User: The target is the probable chemoreceptor glutamine deamidase CheD, from bacteria.

Target sequence: MSGTRVHITQGEQAVGSDPDMVITTLLGSCVSCCLWDPEAGVGGMNHMLLTSSSANDGMSQMLGVNAMELLINEILKKGGSRGRLHAKAFGGARMVAGLSDIGQKNSDFILEFLEQEGITCESHSLGGQTARHLMFWPASGRVMQKMRTDAPQETVEQVSASKTTGNDLELF

Starting minibinder: SMKELLDKAIKAYEERIKQRPKYAKYYKKYLKWLKEVKEKGLPKTADGREILFNTIFSLAGVNPELEDFLFNL

Structure prediction before any mutation:
């Protein structure tokens, strides 16, 4: 039986232990964390968009912590151990013109989370202005990344006088 | 065009709801927001436009028509 290919989009996660399973995603300013337990042979990946709140980034950090705990808990349910988790992190690009710092905030969050939790981050590819296509094998921790220089980068002719407040996802 | 891109993204989210019903609550929020953007125009902040891009772009990996449109602009 060939392995399972699972593509995840914004807000999703996938976990598995099949050596042939591969999880794929496509990243702009979102971040993905790849976590795995190399001894148990189980791991997973998420796809997170973290936005700033109007006056305080506490809500965004709580949403990011929740996403990470959901990923960790599913790995534990499938036989992983929190103390053995290794990580790789990807994404956080700026895809549009202007003063957006969402990619930087997502990158800062994931690196700080991994450090605070004592989870070894073996490698990362964060920031820049280029989209990323990821393939992650959760049983082994193997990652393949292709930078998508052919992805659109919108140049927006806009005066940067607009205010930057709150989470825009629910306010349109 | 942006209108054509939004139409393709809306269709892609409608299809994704059928494919992944356990995430339908999140996709319905994205779908509602994309329809509002189509009606009312692009977000005025850079953060809003970045979120819009990600919302559309994240589906490219599961919708070949949207992926082709995005990568051939």
């Amino acid at each position: 039986m060939s392995g399972t290919r699972v593509h995840i989009t914004q807000g999703e996660q996938a976990v598995g232990s099949d050596p042939d399973m591969v999880i794929t995603t496509l990243l702009g300013s979102c971040v993905s964390c790849c976590l795995w337990d190399p001894e148990a042979g189980v791991g997973g990946m998420n796809h997170m968009l973290l936005t700033s709140s109007s006056a305080n980034d506490g809500m965004s950090q709580m949403l990011g912590v929740n996403a990470m705990e959901l990923l960790i808990n599913e790995i534990l349910k499938k036989g992983g151990s929190r103390g053995r988790l290794h990580a790789k992190a990807f994404g956080g690009a700026r895809m549009v013109a202007g003063l957006s710092d969402i990619g930087q905030k997502n990158s800062d969050f994931i690196l700080e989370f991994l450090e605070q939790e004592g989870i070894t981050c073996e490698s990362h590819s964060l920031g820049g202005q280029t989209a990323r296509h990821l393939m992650f094998w959760p049983a082994s921790g193997r990652v393949m990344q292709k930078m998508r220089t052919d992805a659109p980068q919108e140049t927006v002719e806009q005066v940067s006088a607009s205010k930057t407040t709150g989470n825009d996802l629910e306010l349109f | 065009s942006m209108k054509e891109l939004l139409d393709k993204a809306i269709k892609a989210y409608e299809e994704r709801i059928k494919q992944r019903p356990k995430y339908a609550k999140y996709y319905k929020k994205y779908l509602k927001w994309l329809k509002e953007v189509k009606e009312k125009g692009l977000p005025k902040t850079a953060d809003g436009r970045e979120i819009l891009f990600n919302t559309i772009f994240s589906l490219a990996g599961v919708n070949p028509e949207l992926e082709d449109f995005l990568f051939n602009l």

Advisor: All structures and binding outcomes here are computed, not measured.

User: With the starting binder as the reference, true or false: P43W with S58N would outperform it.

Advisor: False, it is predicted to underperform badly. Binder loop residue P43 has no stable contact, while S58 in helix 3 grazes target H7, T9, Q10 and H47. The design cannot be placed reliably, and neither edit can be singled out.

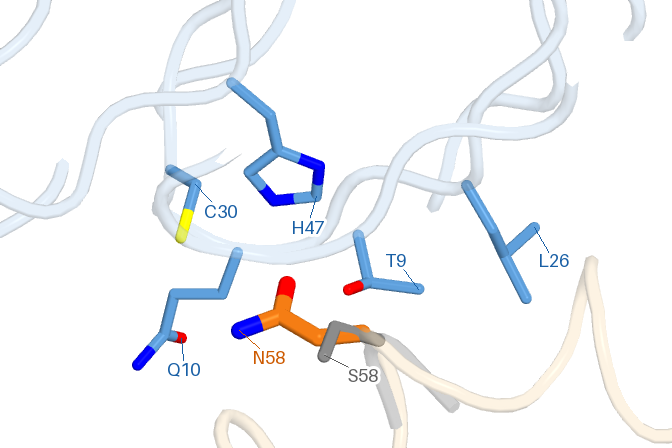
S58N overlaid on the reference complex near target Q10 and H47, with the old side chain gray, the new one orange and target residues blue. The close-ups each come from a single predicted structure, whose polar contacts are dashed; only those that persist from model to model count as bonds in the text.

User: Does E50F improve recognition of the target?

Advisor: No, predicted recognition worsens sharply. Binder E50, in helix 3, hydrogen-bonds to target S29 and the backbone of M95 and V96. Phenylalanine cannot make these bonds, which probably explains the loss, though its own placement is uncertain.

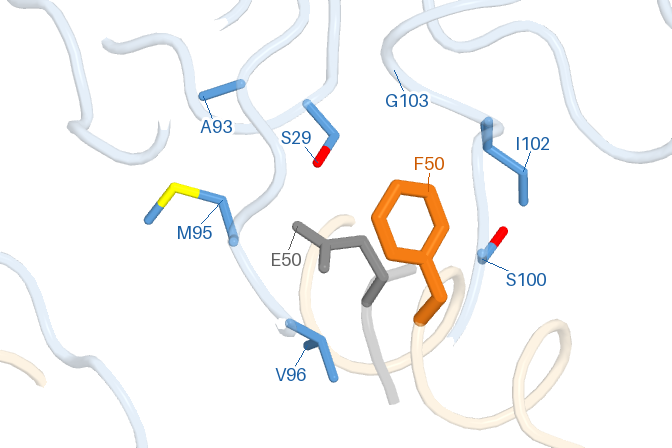
E50F near target S29, M95 and V96.

User: Does R20E with N54H strengthen or weaken the complex?

Advisor: It weakens the modelled complex. Binder loop residue R20 forms a salt bridge with target E12, and N54 in helix 3 hydrogen-bonds to target S29. Charge repulsion or a bulky histidine could be responsible, but no dependable structure emerges to tell them apart.

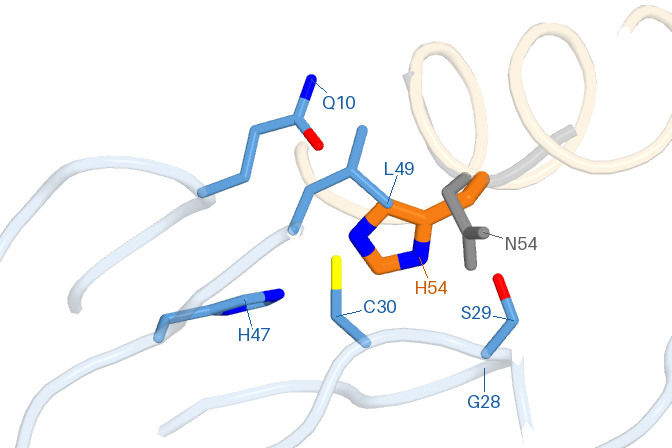
N54H near target G28, S29 and C30.

User: Is E50Y better, worse or a tie?

Advisor: Worse, by prediction, with no clear binding arrangement. Tyrosine has a hydroxyl, but its large ring presumably cannot reproduce the carboxylate's bonds to the target backbone at M95 and V96.

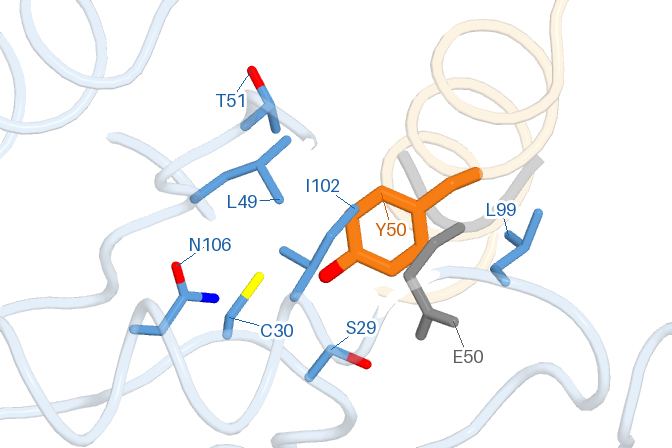
E50Y near target S29, L99 and I102.

User: Is the design with N54D and F57L a stronger or weaker binder than the reference?

Advisor: Stronger, as predicted here, and it becomes the reference. In helix 3, D54 keeps the hydrogen bonds to target S29 and adds contact with G28. Binder L57 stays against target L26 and L27 but leaves A131 and A151, while binder S58 gains a bond to target Q10's backbone. This design alone cannot apportion the credit.

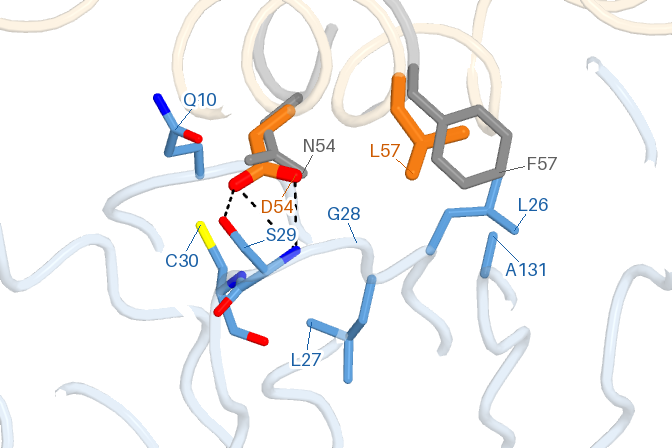
N54D and F57L near target L26, L27, G28 and S29.

User: True or false: Y23H with E50W would outperform the reference.

Advisor: False, it is expected to fall far short. In the reference, Y23 in helix 2 rests on target G11 and E12 and bonds to Q13's backbone, while binder E50 holds target M95 and V96. The new contacts are unresolved, so either edit could contribute.

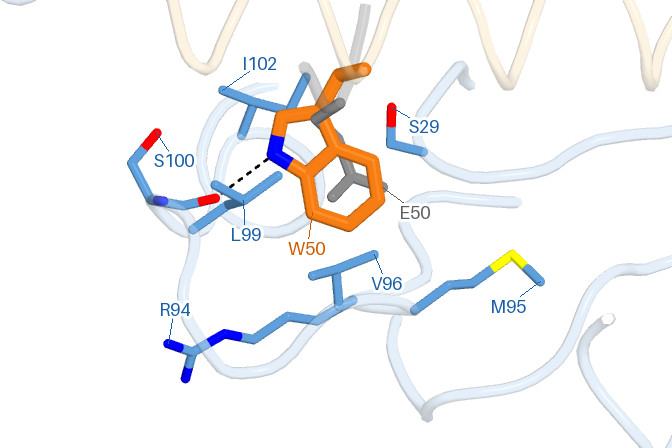
E50W near target R94, M95 and V96.

User: Does E50W alone improve recognition?

Advisor: No, computed recognition is far worse even without Y23H. Tryptophan lies against target S29, V96 and I102, but the backbone bonds to M95 and V96 vanish and the binder shifts. Bulk seems a poor substitute for those bonds.

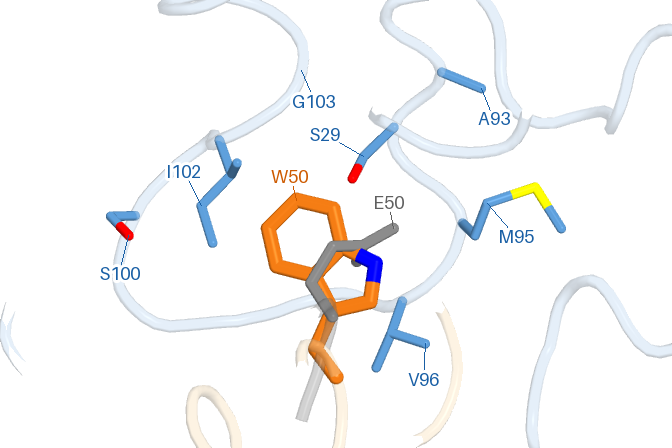
E50W near target S29, V96 and I102.

User: Does D47R strengthen or weaken the complex?

Advisor: It is predicted to weaken it. Binder D47, in helix 3, sits near the like-charged target D101, yet hydrogen-bonds to that residue's backbone and to S100. Arginine keeps only the contact with target I102, suggesting that the bonds outweigh any repulsion.

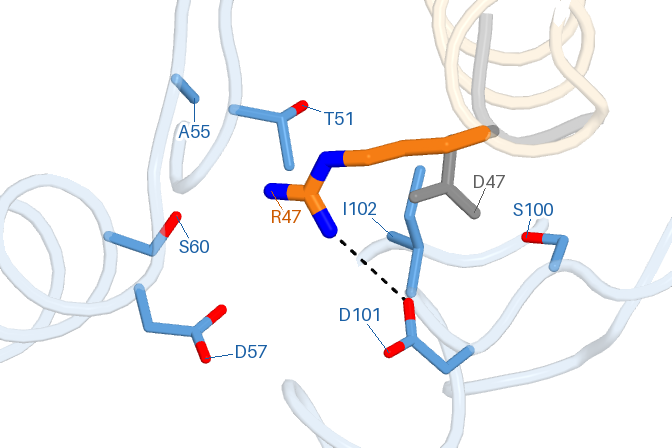
D47R near target S100, D101 and I102.

User: How would you tag G61A: better, worse or tie?

Advisor: Worse in predicted binding. In helix 3, glycine and alanine both just brush target H7 and L26, and binder M2 loses contact with target Q158. Space may be tight, but the contacts offer no clear explanation.

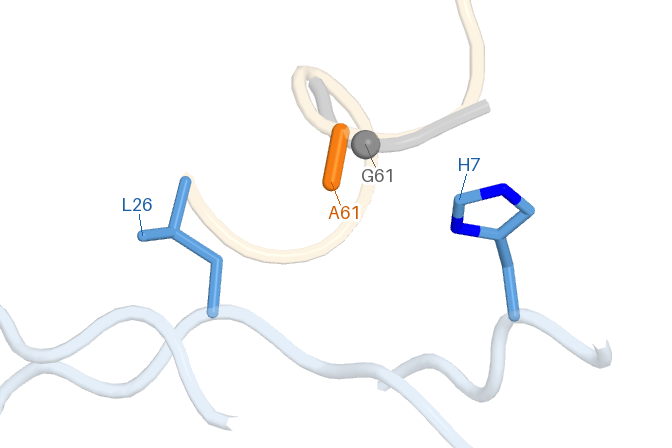
G61A near target H7 and L26.

User: Does L59I make a stronger or weaker binder?

Advisor: A stronger one, by prediction, so it becomes the reference. This helix 3 residue eases away from target T9, and binder Y27 loses its bond there. Meanwhile binder Y30 bonds to target Q10's backbone, and binder K29 and Y30 reach target F172. The benefit may therefore be indirect.

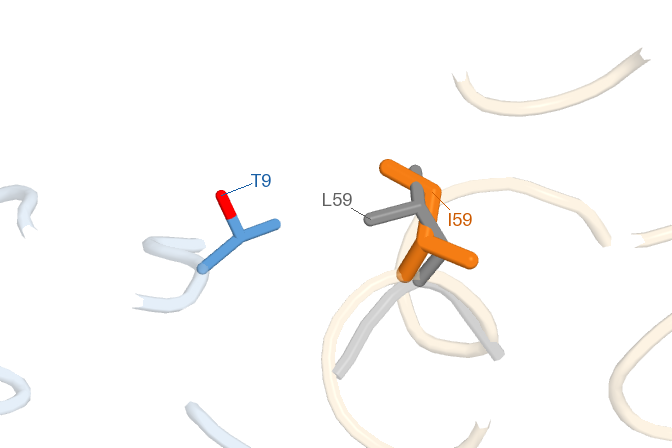
L59I near target T9.

User: True or false: F71R would outperform the reference.

Advisor: False, predicted binding drops steeply. Binder F71, in helix 4, lies against target R148, D150, A151 and P152. Arginine forms a salt bridge with D150 but brings positive charge near R148, and the binder shifts. Lost packing and repulsion probably cost more than the bridge returns.

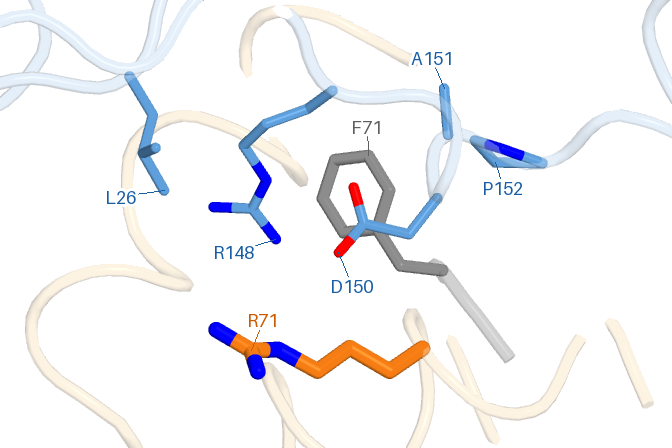
F71R near target R148, D150, A151 and P152.

User: Does Y23R with W33E improve recognition?

Advisor: Yes, modelled recognition improves, and both helix 2 edits enter the reference. Binder R23 trades a backbone bond at target Q13 for one at G11 and forms a salt bridge with E12, as binder R20 loses its own. Binder E33 gives up tryptophan's contacts with target L169 and L171, and the binder repositions. The new charge pair may help, but neither edit is isolated.

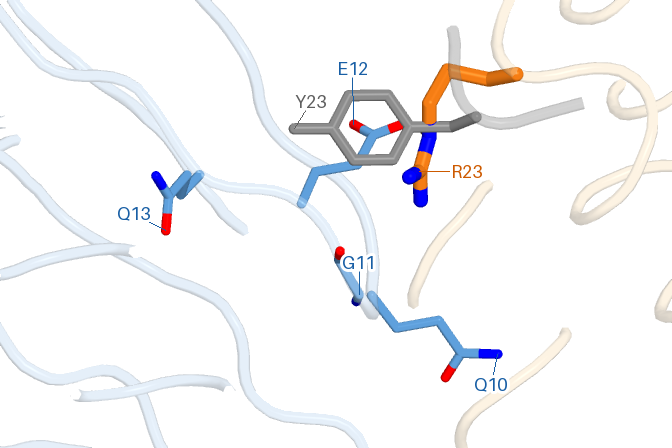
Y23R near target G11, E12 and Q13.

User: Does G61Y strengthen or weaken the complex?

Advisor: It greatly weakens the predicted complex. Tyrosine reaches target H7, T24, L26 and H133 and hydrogen-bonds to H133, but binder E67 loses its bond to that histidine and binder F53 leaves target V96. Together with G61A, this suggests that a side chain here disturbs the surrounding fit.

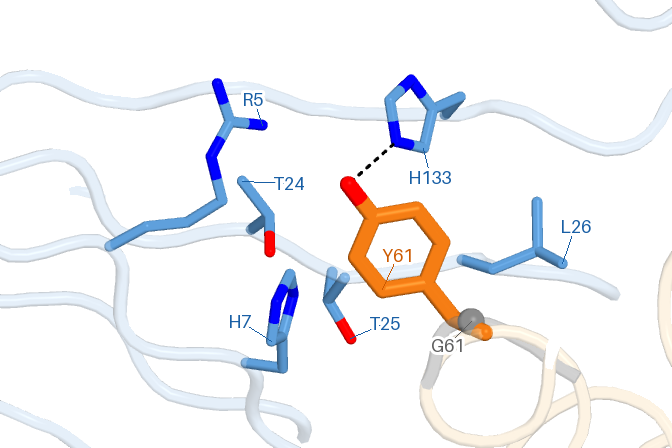
G61Y near target H7, T24, L26 and H133.

User: Is L57F better, worse or a tie?

Advisor: Worse, as computed. Binder L57 sits against target L26, L27 and A131. Phenylalanine drops L27 and adds G28, M95 and A151, while binder F53 loses target M95 and binder E67 loses its bond to target H133. The ring may crowd its neighbours, which hints that F57L contributes to the earlier paired gain.

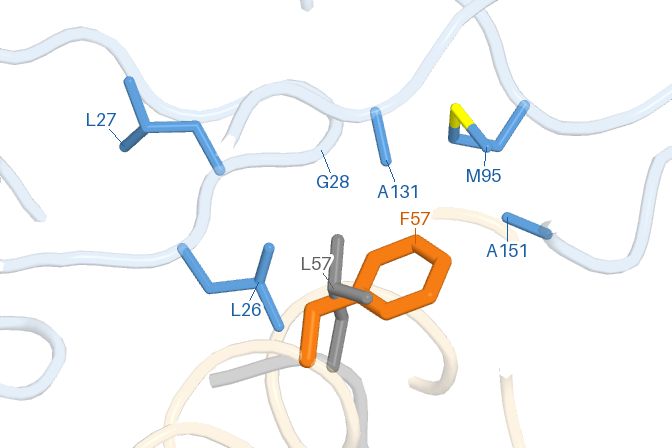
L57F near target L26, L27, M95 and A131.

User: Is E50W with E67A stronger or weaker than the reference?

Advisor: Much weaker in the prediction. Tryptophan again forfeits the backbone bonds to target M95 and V96, and the binder moves. In helix 4, alanine removes E67's hydrogen bond to target H133 and salt bridge with R148. Since E50W is so costly alone, the effect of E67A remains unknown.

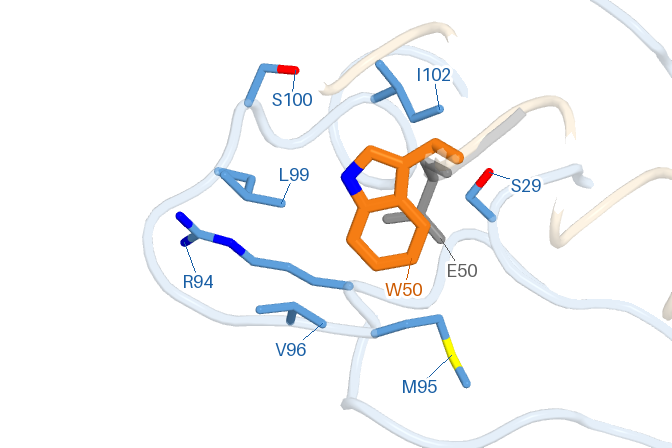
E50W near target R94, M95, V96 and I102.

User: True or false: L42A would outperform the reference.

Advisor: True, it is predicted to bind better and becomes the reference. Binder loop residue L42 has no lasting target contact, and alanine only skims target F172. However, binder M2 and F53 now meet F172, and binder D68 forms a salt bridge with target R148. The smaller side chain may make room for the target's tail.

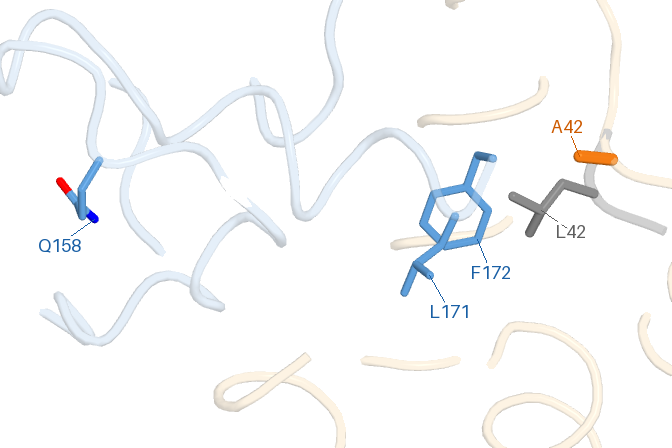
L42A near target Q158, L171 and F172.

User: Which design is best overall?

Advisor: The one carrying Y23R, W33E, L42A, N54D, F57L and L59I, which is predicted to bind far better than the start, with a confidently modelled interface.

Its sequence: SMKELLDKAIKAYEERIKQRPKRAKYYKKYLKELKEVKEKGAPKTADGREILFDTILSIAGVNPELEDFLFNL

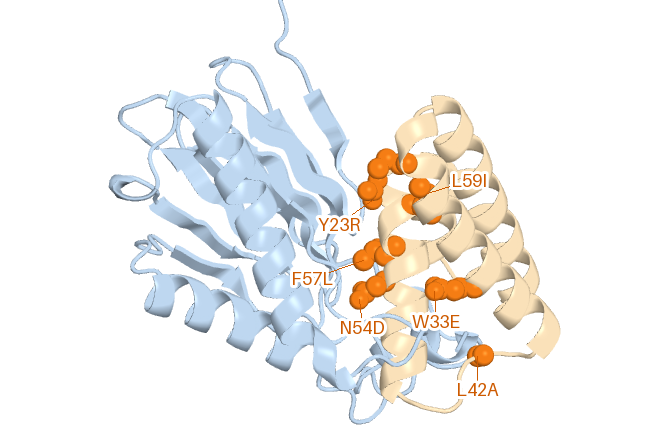
The whole final complex, with the target pale blue, the binder pale orange and side chains that differ from the start as orange spheres.

User: What does this target want from a binder?

Advisor: The predictions favor a helix 3 that offers compact hydrogen-bond acceptors to the target's loops: binder E50 to the backbone of target M95 and V96, binder D47 to target S100, and binder D54 to target S29. Along the same helix they prefer leucine at 57, against target L26 and L27, isoleucine at 59 and glycine at 61.

On the flanks, the favored design pairs binder R16 and R23 with target E12, and binder E67 and D68 with target R148, though these charges are not assessed singly. It also keeps phenylalanine at binder position 71 and a small residue at 42, beside target F172.

The predictions argue against aromatic rings at binder position 50, phenylalanine at 57, added bulk at 61, and arginine at 47 or 71. Extra contacts from a larger side chain appear to be a poor trade when they cost existing hydrogen bonds.